User: What chemical problem does this site on the bacterial antitoxin HicB pose for a nanobody?

Target: MDYQYPAQLTKLDNGSVMAEFRDVPEALTHGADEENALTWARDALLVALSGYMDDRRPIPPPTKPKRGEPVVEVPPLQAMKLAIYQAMLEQQVTQATLGEQMGIDGRQVRRILDLDHNTRIDHLLRALDVLGKRISVAISNAA

Starting nanobody: EVQLVESGGGLVQAGGSLRLSCVASGINISRSTLAWYRQPPGNERDWVATILGGLTNYADSVKGRFTVSRDNAKNTLYLQMNSLEPEDTATYYCWDLQRRIWGQGTLVTVSS

Predicted structure:
């Protein structure tokens, strides 16, 4: 699953811009202009998705962008954490079970599932491997 | 029932300071996206500031002069307004973005 969410921008009368996500309605923010609003929208999206993890809810799948909609990407390490969480939810794997399978304590498991914690990529890859998930990396040209 | 109640408005001279409060009930503000808006006389409501988690964002017209913060123990959102200008005259509203709930507003008048 790609964690790339289309954003909906609405210009307000004072020139500020509201950014929201139809797929993640909890992710709503503002900016002084479109560029500023999109910069802040990534942070709003990550905070909202952390709330889904806290509440043990499925991560909403992104819909296809409509014409003219900018796309906001979850950064790669956070996307891996979301994928680990989603796999645990689908397989009914608890944090305790994941810790046992990885040979780590509960504090380390909580850090893997914390979108704000800077977790080493090799720990994230091991968690995915334990959950039977594989990752592929694709590099494309920037715009 | 979710309720947002603003207070702290009043008359202040240009260059002065004022602190607005928004007391919330029925929600936990520590996990909420909250914003301050203001409505100048005869105009539509304008965005002022948003607080989301530990992040704060401001409209250009207030950046550097206004500070949004919250006190989770008191379930209260604050707006500290410094270096006030007559253009800041407005009714200020607290807003819960996801629930689309507004407070009743508190009037700030900045005199020359």
């Amino acid at each position: 699953m790609d964690y790339q969410y289309p954003a909906q921008l609405t210009k307000l009368d004072n020139g500020s811009v509201m950014a929201e996500f139809r797929d993640v309605p909890e992710a709503l923010t503002h900016g002084a202009d479109e560029e500023n609003a999109l910069t802040w929208a990534r942070d709003a999206l990550l905070v909202a998705l952390s709330g889904y993890m806290d509440d043990r809810r499925p991560i909403p799948p992104p819909t296809k962008p409509k014409r003219g909609e900018p796309v906001v990407e979850v950064p790669p390490l956070q996307a891996m954490k979301l994928a680990i969480y989603q796999a645990m939810l689908e397989q009914q794997v608890t944090q305790a079970t994941l810790g046992e399978q990885m040979g780590i304590d509960g504090r380390q498991v909580r850090r893997i599932l914390d979108l704000d914690h800077n977790t080493r990529i090799d720990h994230l890859l091991r968690a995915l491997d334990v959950l039977g998930k594989r990752i592929s990396v694709a590099i494309s040209n920037a715009a | 029932e979710v309720q947002l109640v603003e207070s702290g408005g009043g008359l202040v001279q240009a260059g002065g300071s004022l602190r607005l409060s928004c007391v919330a009930s029925g929600i936990n503000i520590s996990r909420s996206t909250l914003a301050w808006y203001r409505q100048p006389p005869g105009n539509e409501r304008d965005w002022v500031a948003t607080i989301l988690g530990g992040l704060t964002n401001y409209a250009d017209s207030v950046k550097g002069r206004f500070t949004v913060s919250r006190d989770n123990a008191k379930n209260t959102l604050y707006l500290q307004m410094n270096s006030l200008e007559p253009e800041d005259t407005a009714t200020y509203y607290c807003w819960d973005l996801q629930r689309r709930i507004w407070g009743q507003g508190t009037l700030v008048t900045v005199s020359s």

Advisor: The site mixes greasy and polar surfaces. A target helix presents W40, A44 and V47 among the acidic D43, D54 and D55, while a strand offers H30. A binder must cover the hydrophobic parts without stranding polar groups. The structures here are models, so every effect on binding is a prediction rather than a measurement. Numbering is sequential along each chain.

User: In the binder's CDR2, T50 hydrogen-bonds to target H30, and L55 packs against target W40 and D43. What do T50N and L55Y do together?

Advisor: Predicted affinity decreases sharply, and the variant has no reliable pose. Either the amide or the bulkier ring may fit poorly.

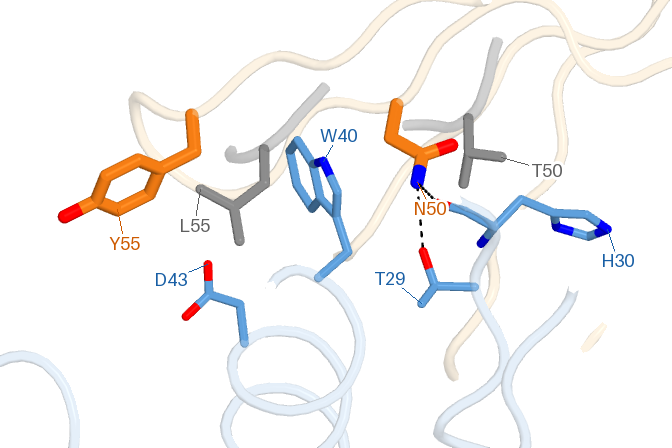
T50N and L55Y near target T29, H30, W40 and D43, with old side chains gray, new ones orange and target residues blue. These views use one predicted model apiece and draw its polar contacts as dashes; only those that persist from model to model count as bonds in the text.

User: Binder L52, also in CDR2, rests on target A44 and V47. What about L52W?

Advisor: There is a large decrease in predicted affinity, with no dependable placement. An indole is probably too big to sit against this helix.

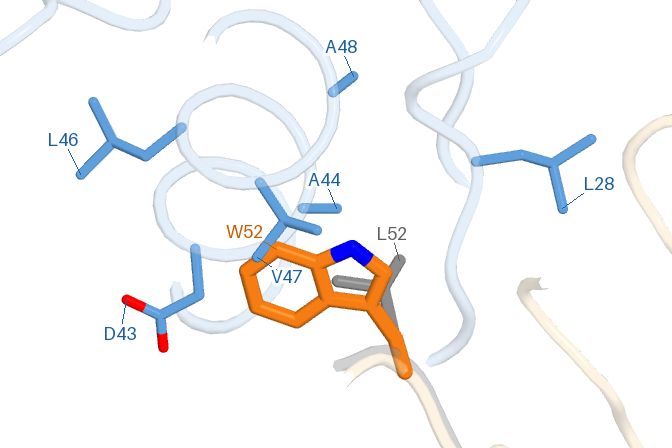
L52W laid onto the baseline pose, near target D43, A44 and V47.

User: And T50I, replacing the hydroxyl that bonds to target H30?

Advisor: Predicted affinity decreases. I50 touches target T29, but both this position and binder W47 lose their hydrogen bonds to H30. A new bond from binder D46 to target N14 apparently cannot compensate.

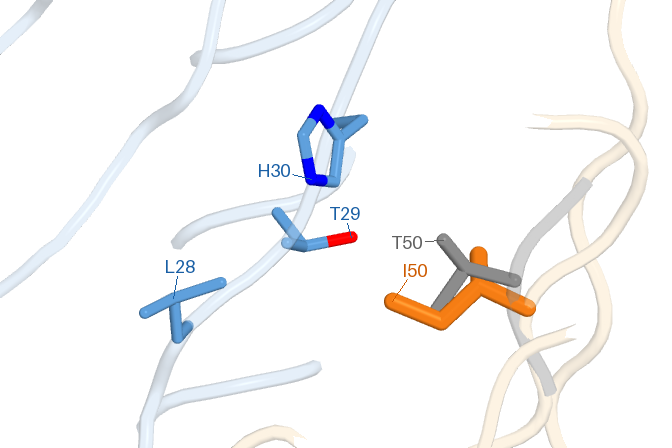
T50I beside target L28, T29 and H30.

User: Binder L97, in CDR3, lies against target L28. What if L97F accompanies T50A, which removes the H30-bonding hydroxyl?

Advisor: The pair decreases predicted affinity greatly, leaving the pose uncertain. The missing hydroxyl, the added ring or both could be responsible.

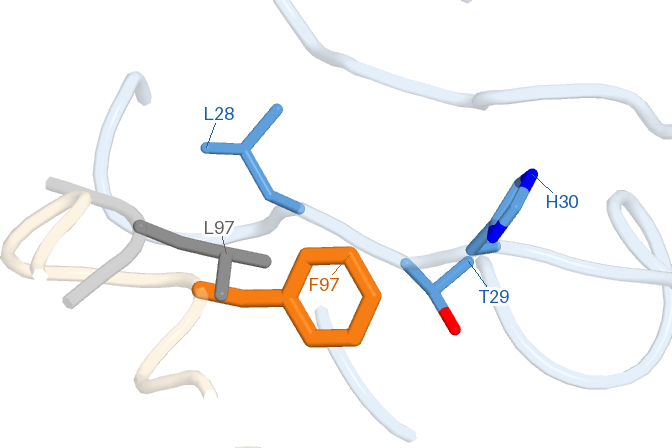
L97F beside target L28, T29 and H30.

User: What does L97K do to that contact with target L28?

Advisor: Predicted affinity decreases, and no trustworthy pose emerges. A charged amine plausibly suits this hydrophobic spot less than leucine does.

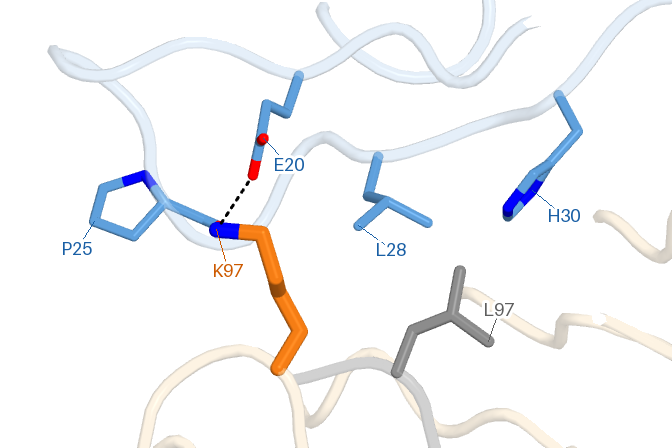
L97K near target E20, P25, L28 and H30.

User: Binder R31, in CDR1, only grazes target D54. How does R31N fare?

Advisor: It brings a steep decrease in predicted affinity and no settled pose. So faint a contact hardly explains this, though attraction to the acidic helix may matter.

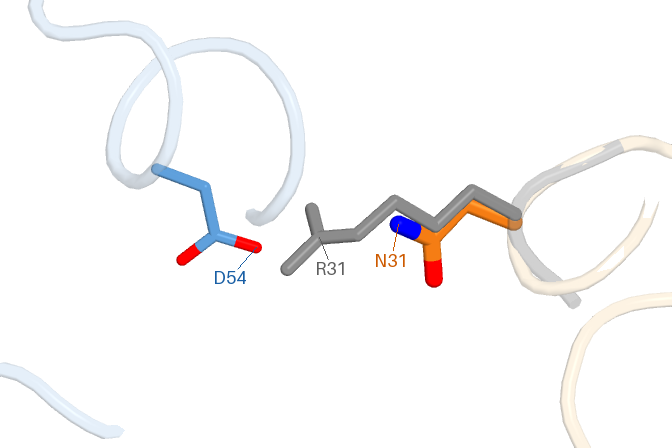
R31N laid onto the baseline pose, near target D54.

User: Binder T33, in the same loop, brushes target E26 and L28. What about T33M?

Advisor: Predicted affinity increases, and this becomes the baseline. M33 reaches target A44 and V47, probably because its longer, flexible side chain can cover that greasy surface. Binder L52 gains target W40 and D43, and binder N57 bonds to target N36, although binder L55 leaves D43.

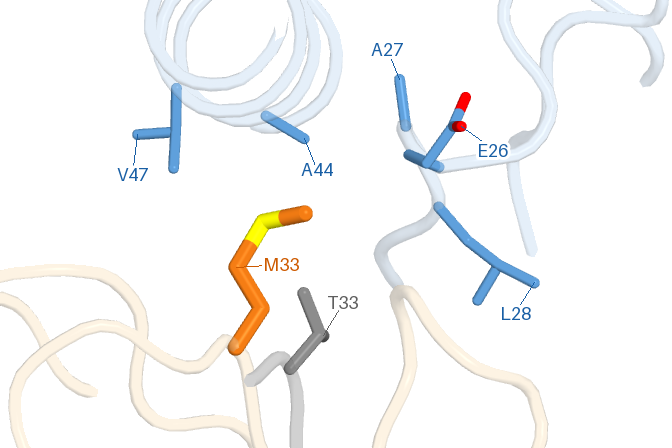
T33M among target E26, L28, A44 and V47.

User: That CDR2 residue, N57, also bonds to the target's H30 backbone and leans on W40. What happens with N57F?

Advisor: Predicted affinity decreases markedly, without a credible pose. Phenylalanine cannot make the amide's hydrogen bonds, which likely tie the strand and helix contacts together.

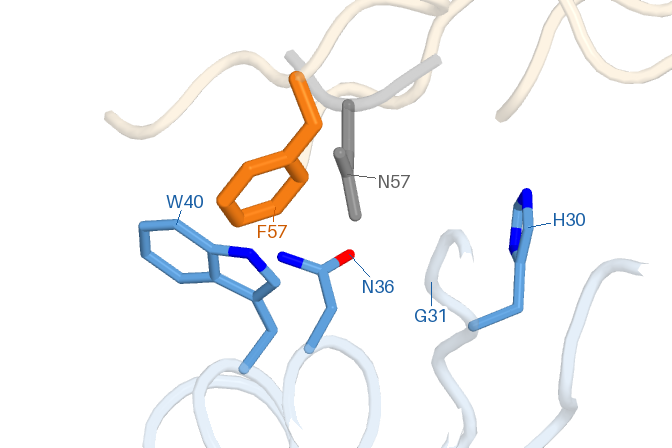
N57F near target H30, G31, N36 and W40.

User: Binder L52 now covers target W40, D43, A44 and V47, while binder W95 in CDR3 covers target L28 and H30. What of L52I with W95D?

Advisor: Together they decrease predicted affinity. I52 misses V47, D95 finds no stable partner, and binder W47 loses its bond to H30. Reduced hydrophobic coverage is a likely cause, though neither substitution is isolated.

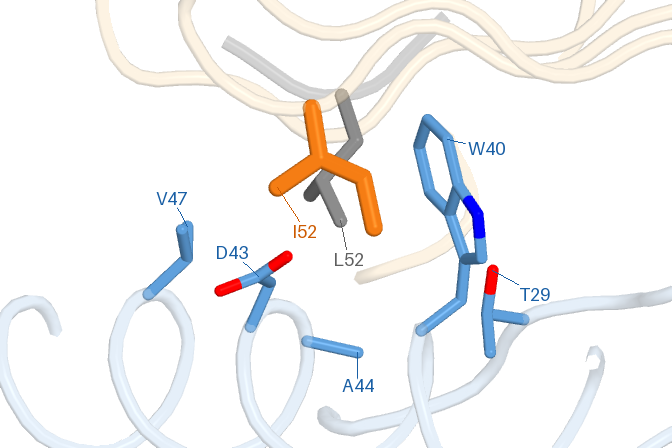
L52I near target W40, D43, A44 and V47.

User: Binder A59, in CDR2, just skims target N14 and S16. And A59V?

Advisor: Predicted affinity is essentially unchanged, so the baseline keeps alanine. Valine skims the same residues, suggesting a peripheral position.

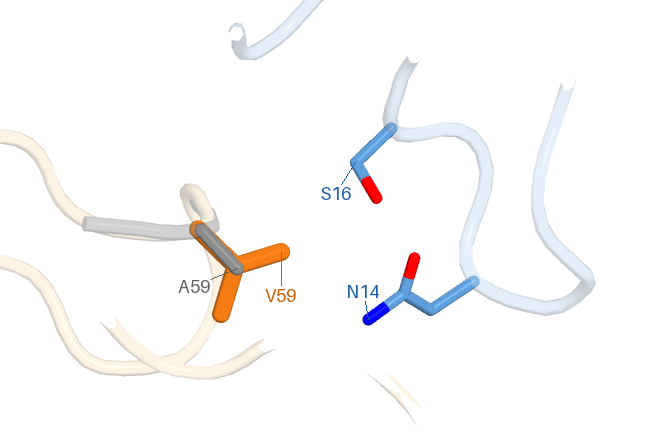
A59V near target N14 and S16.

User: What about L52P, at the leucine spanning the target helix from W40 to V47?

Advisor: A large decrease in predicted affinity follows, with no convincing pose. Proline lacks leucine's reach and may distort CDR2.

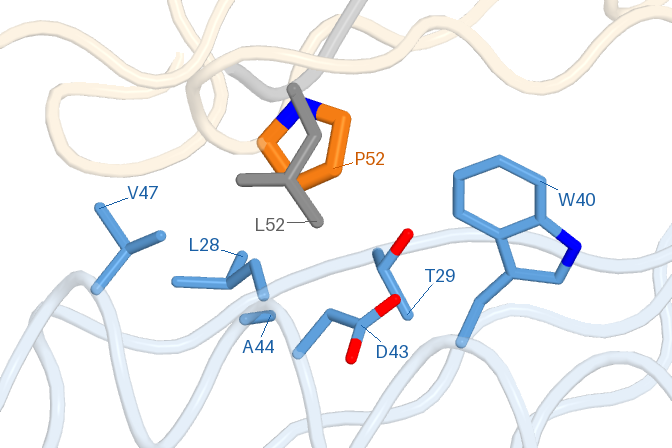
L52P near target W40, D43, A44 and V47.

User: Binder L55 touches target W40, and binder W95 touches target L28 and H30. Suppose they become L55Y and W95Y?

Advisor: Predicted affinity decreases heavily, and the placement is unreliable. Both variants containing L55Y fare badly, but each includes another substitution, so its role stays unresolved.

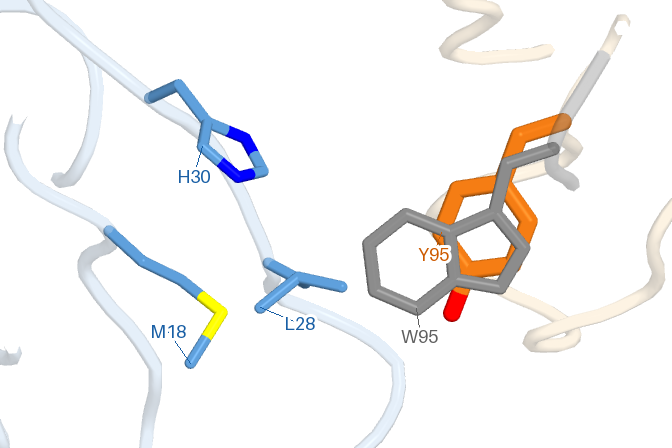
W95Y near target M18, L28 and H30.

User: What does T50K do in place of the threonine bonded to target H30?

Advisor: It decreases predicted affinity severely and yields no firm pose. Taken together, the variants here suggest a confined space that suits threonine's small size and hydroxyl.

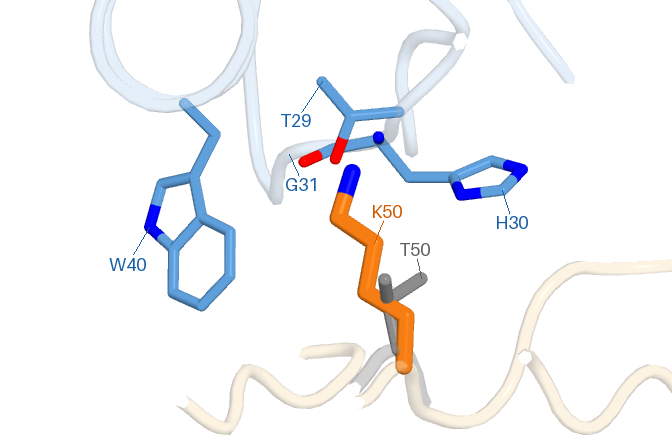
T50K laid onto the baseline pose, near target T29, H30, G31 and W40.

User: In CDR3, binder Q98 packs against target E26, while binder R100 forms a salt bridge with target E20 and bonds to the P25 backbone. What about Q98M with R100K?

Advisor: Predicted affinity increases, making this the baseline. The pose shifts, placing M98 on target V47 and K100 on E26. Binder M33 trades V47 for target W40 and D43, binder T50 meets W40, and binder D46 is no longer close to the like-charged target D13. Better helix coverage and less repulsion may contribute, but the credit belongs to the pair.

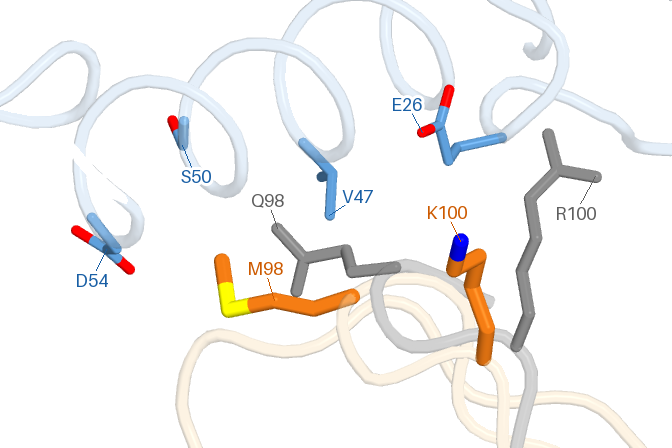
Q98M and R100K near target E26, V47, S50 and D54, with the old binder laid onto the new pose.

User: With binder M98 on target V47, what does M98R do?

Advisor: Predicted affinity stays about level, and methionine remains. R98 keeps V47, adds target S50 and forms a salt bridge with target D54, while binder M33 regains V47. The cost of stripping water from the charges may offset these gains.

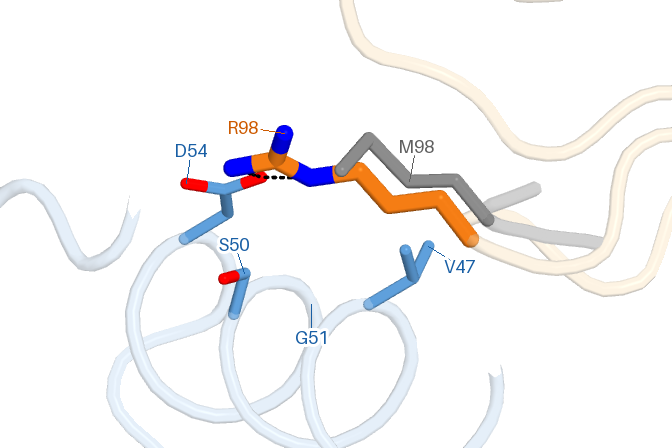
M98R near target V47, S50, G51 and D54.

User: Binder K100 lies against target E26. How about K100Q?

Advisor: This increases predicted affinity and is carried forward. Q100 keeps the packing and hydrogen-bonds to the E26 backbone, while binder M33 returns to target V47. A well-placed neutral amide seems more useful here than a positive charge.

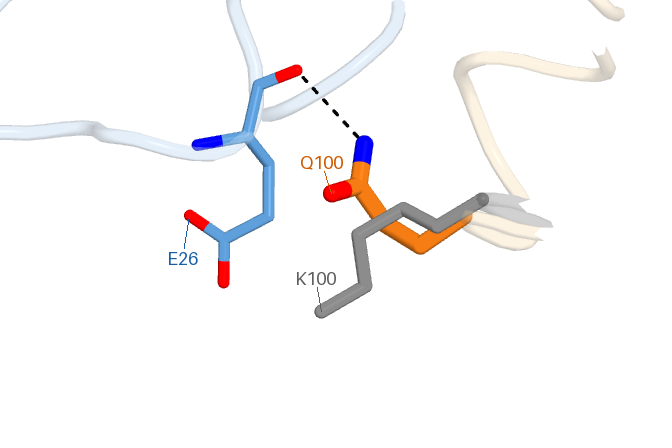
K100Q beside target E26.

User: Binder L97 now sits on target A44, V47 and A48. What about L97I?

Advisor: Predicted affinity decreases. I97 exchanges A48 for target A27, and binder L52 loses V47. Branching nearer the backbone probably fits this patch less well.

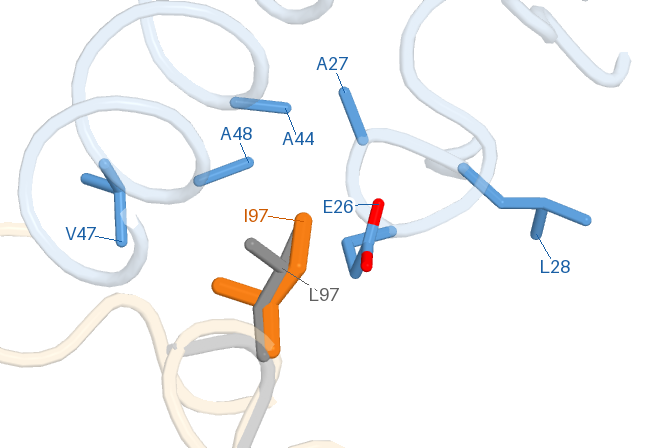
L97I near target A27, A44, V47 and A48.

User: Which design comes out best overall?

Advisor: The one carrying T33M, Q98M and R100Q, the last reached by way of lysine. Its predicted affinity is far higher than at the start, and its interface is modeled with confidence.

Final nanobody: EVQLVESGGGLVQAGGSLRLSCVASGINISRSMLAWYRQPPGNERDWVATILGGLTNYADSVKGRFTVSRDNAKNTLYLQMNSLEPEDTATYYCWDLMRQIWGQGTLVTVSS

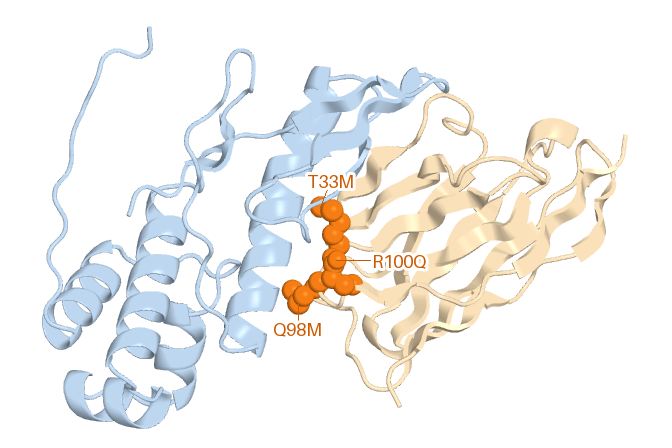
The final complex, with the target pale blue, the binder pale orange and side chains that differ from the start as orange spheres.

User: What does this target want from a binder?

Advisor: The predictions favor nonaromatic hydrophobic side chains along the target helix from W40 to G51: binder M33, L52, L55, L97 and M98, with arginine tolerated at 98. Shape matters, since leucine outperforms even isoleucine at 97.

Polar contacts surround that core. The models favor small T50 against target W40, and amides at binder 57 and 100, bonding to target N36 and the E26 backbone. Binder R31 and R99 pair with target D54 and D55, and framework Y37 and W47 hold target H30, although of these four only R31 is varied.

The predictions argue against tryptophan or proline at binder 52, isoleucine or lysine at 50, phenylalanine at 57, lysine at 97 and asparagine at 31. Substitutions at 55 and 95 appear only in unfavorable pairs, so their individual effects remain uncertain.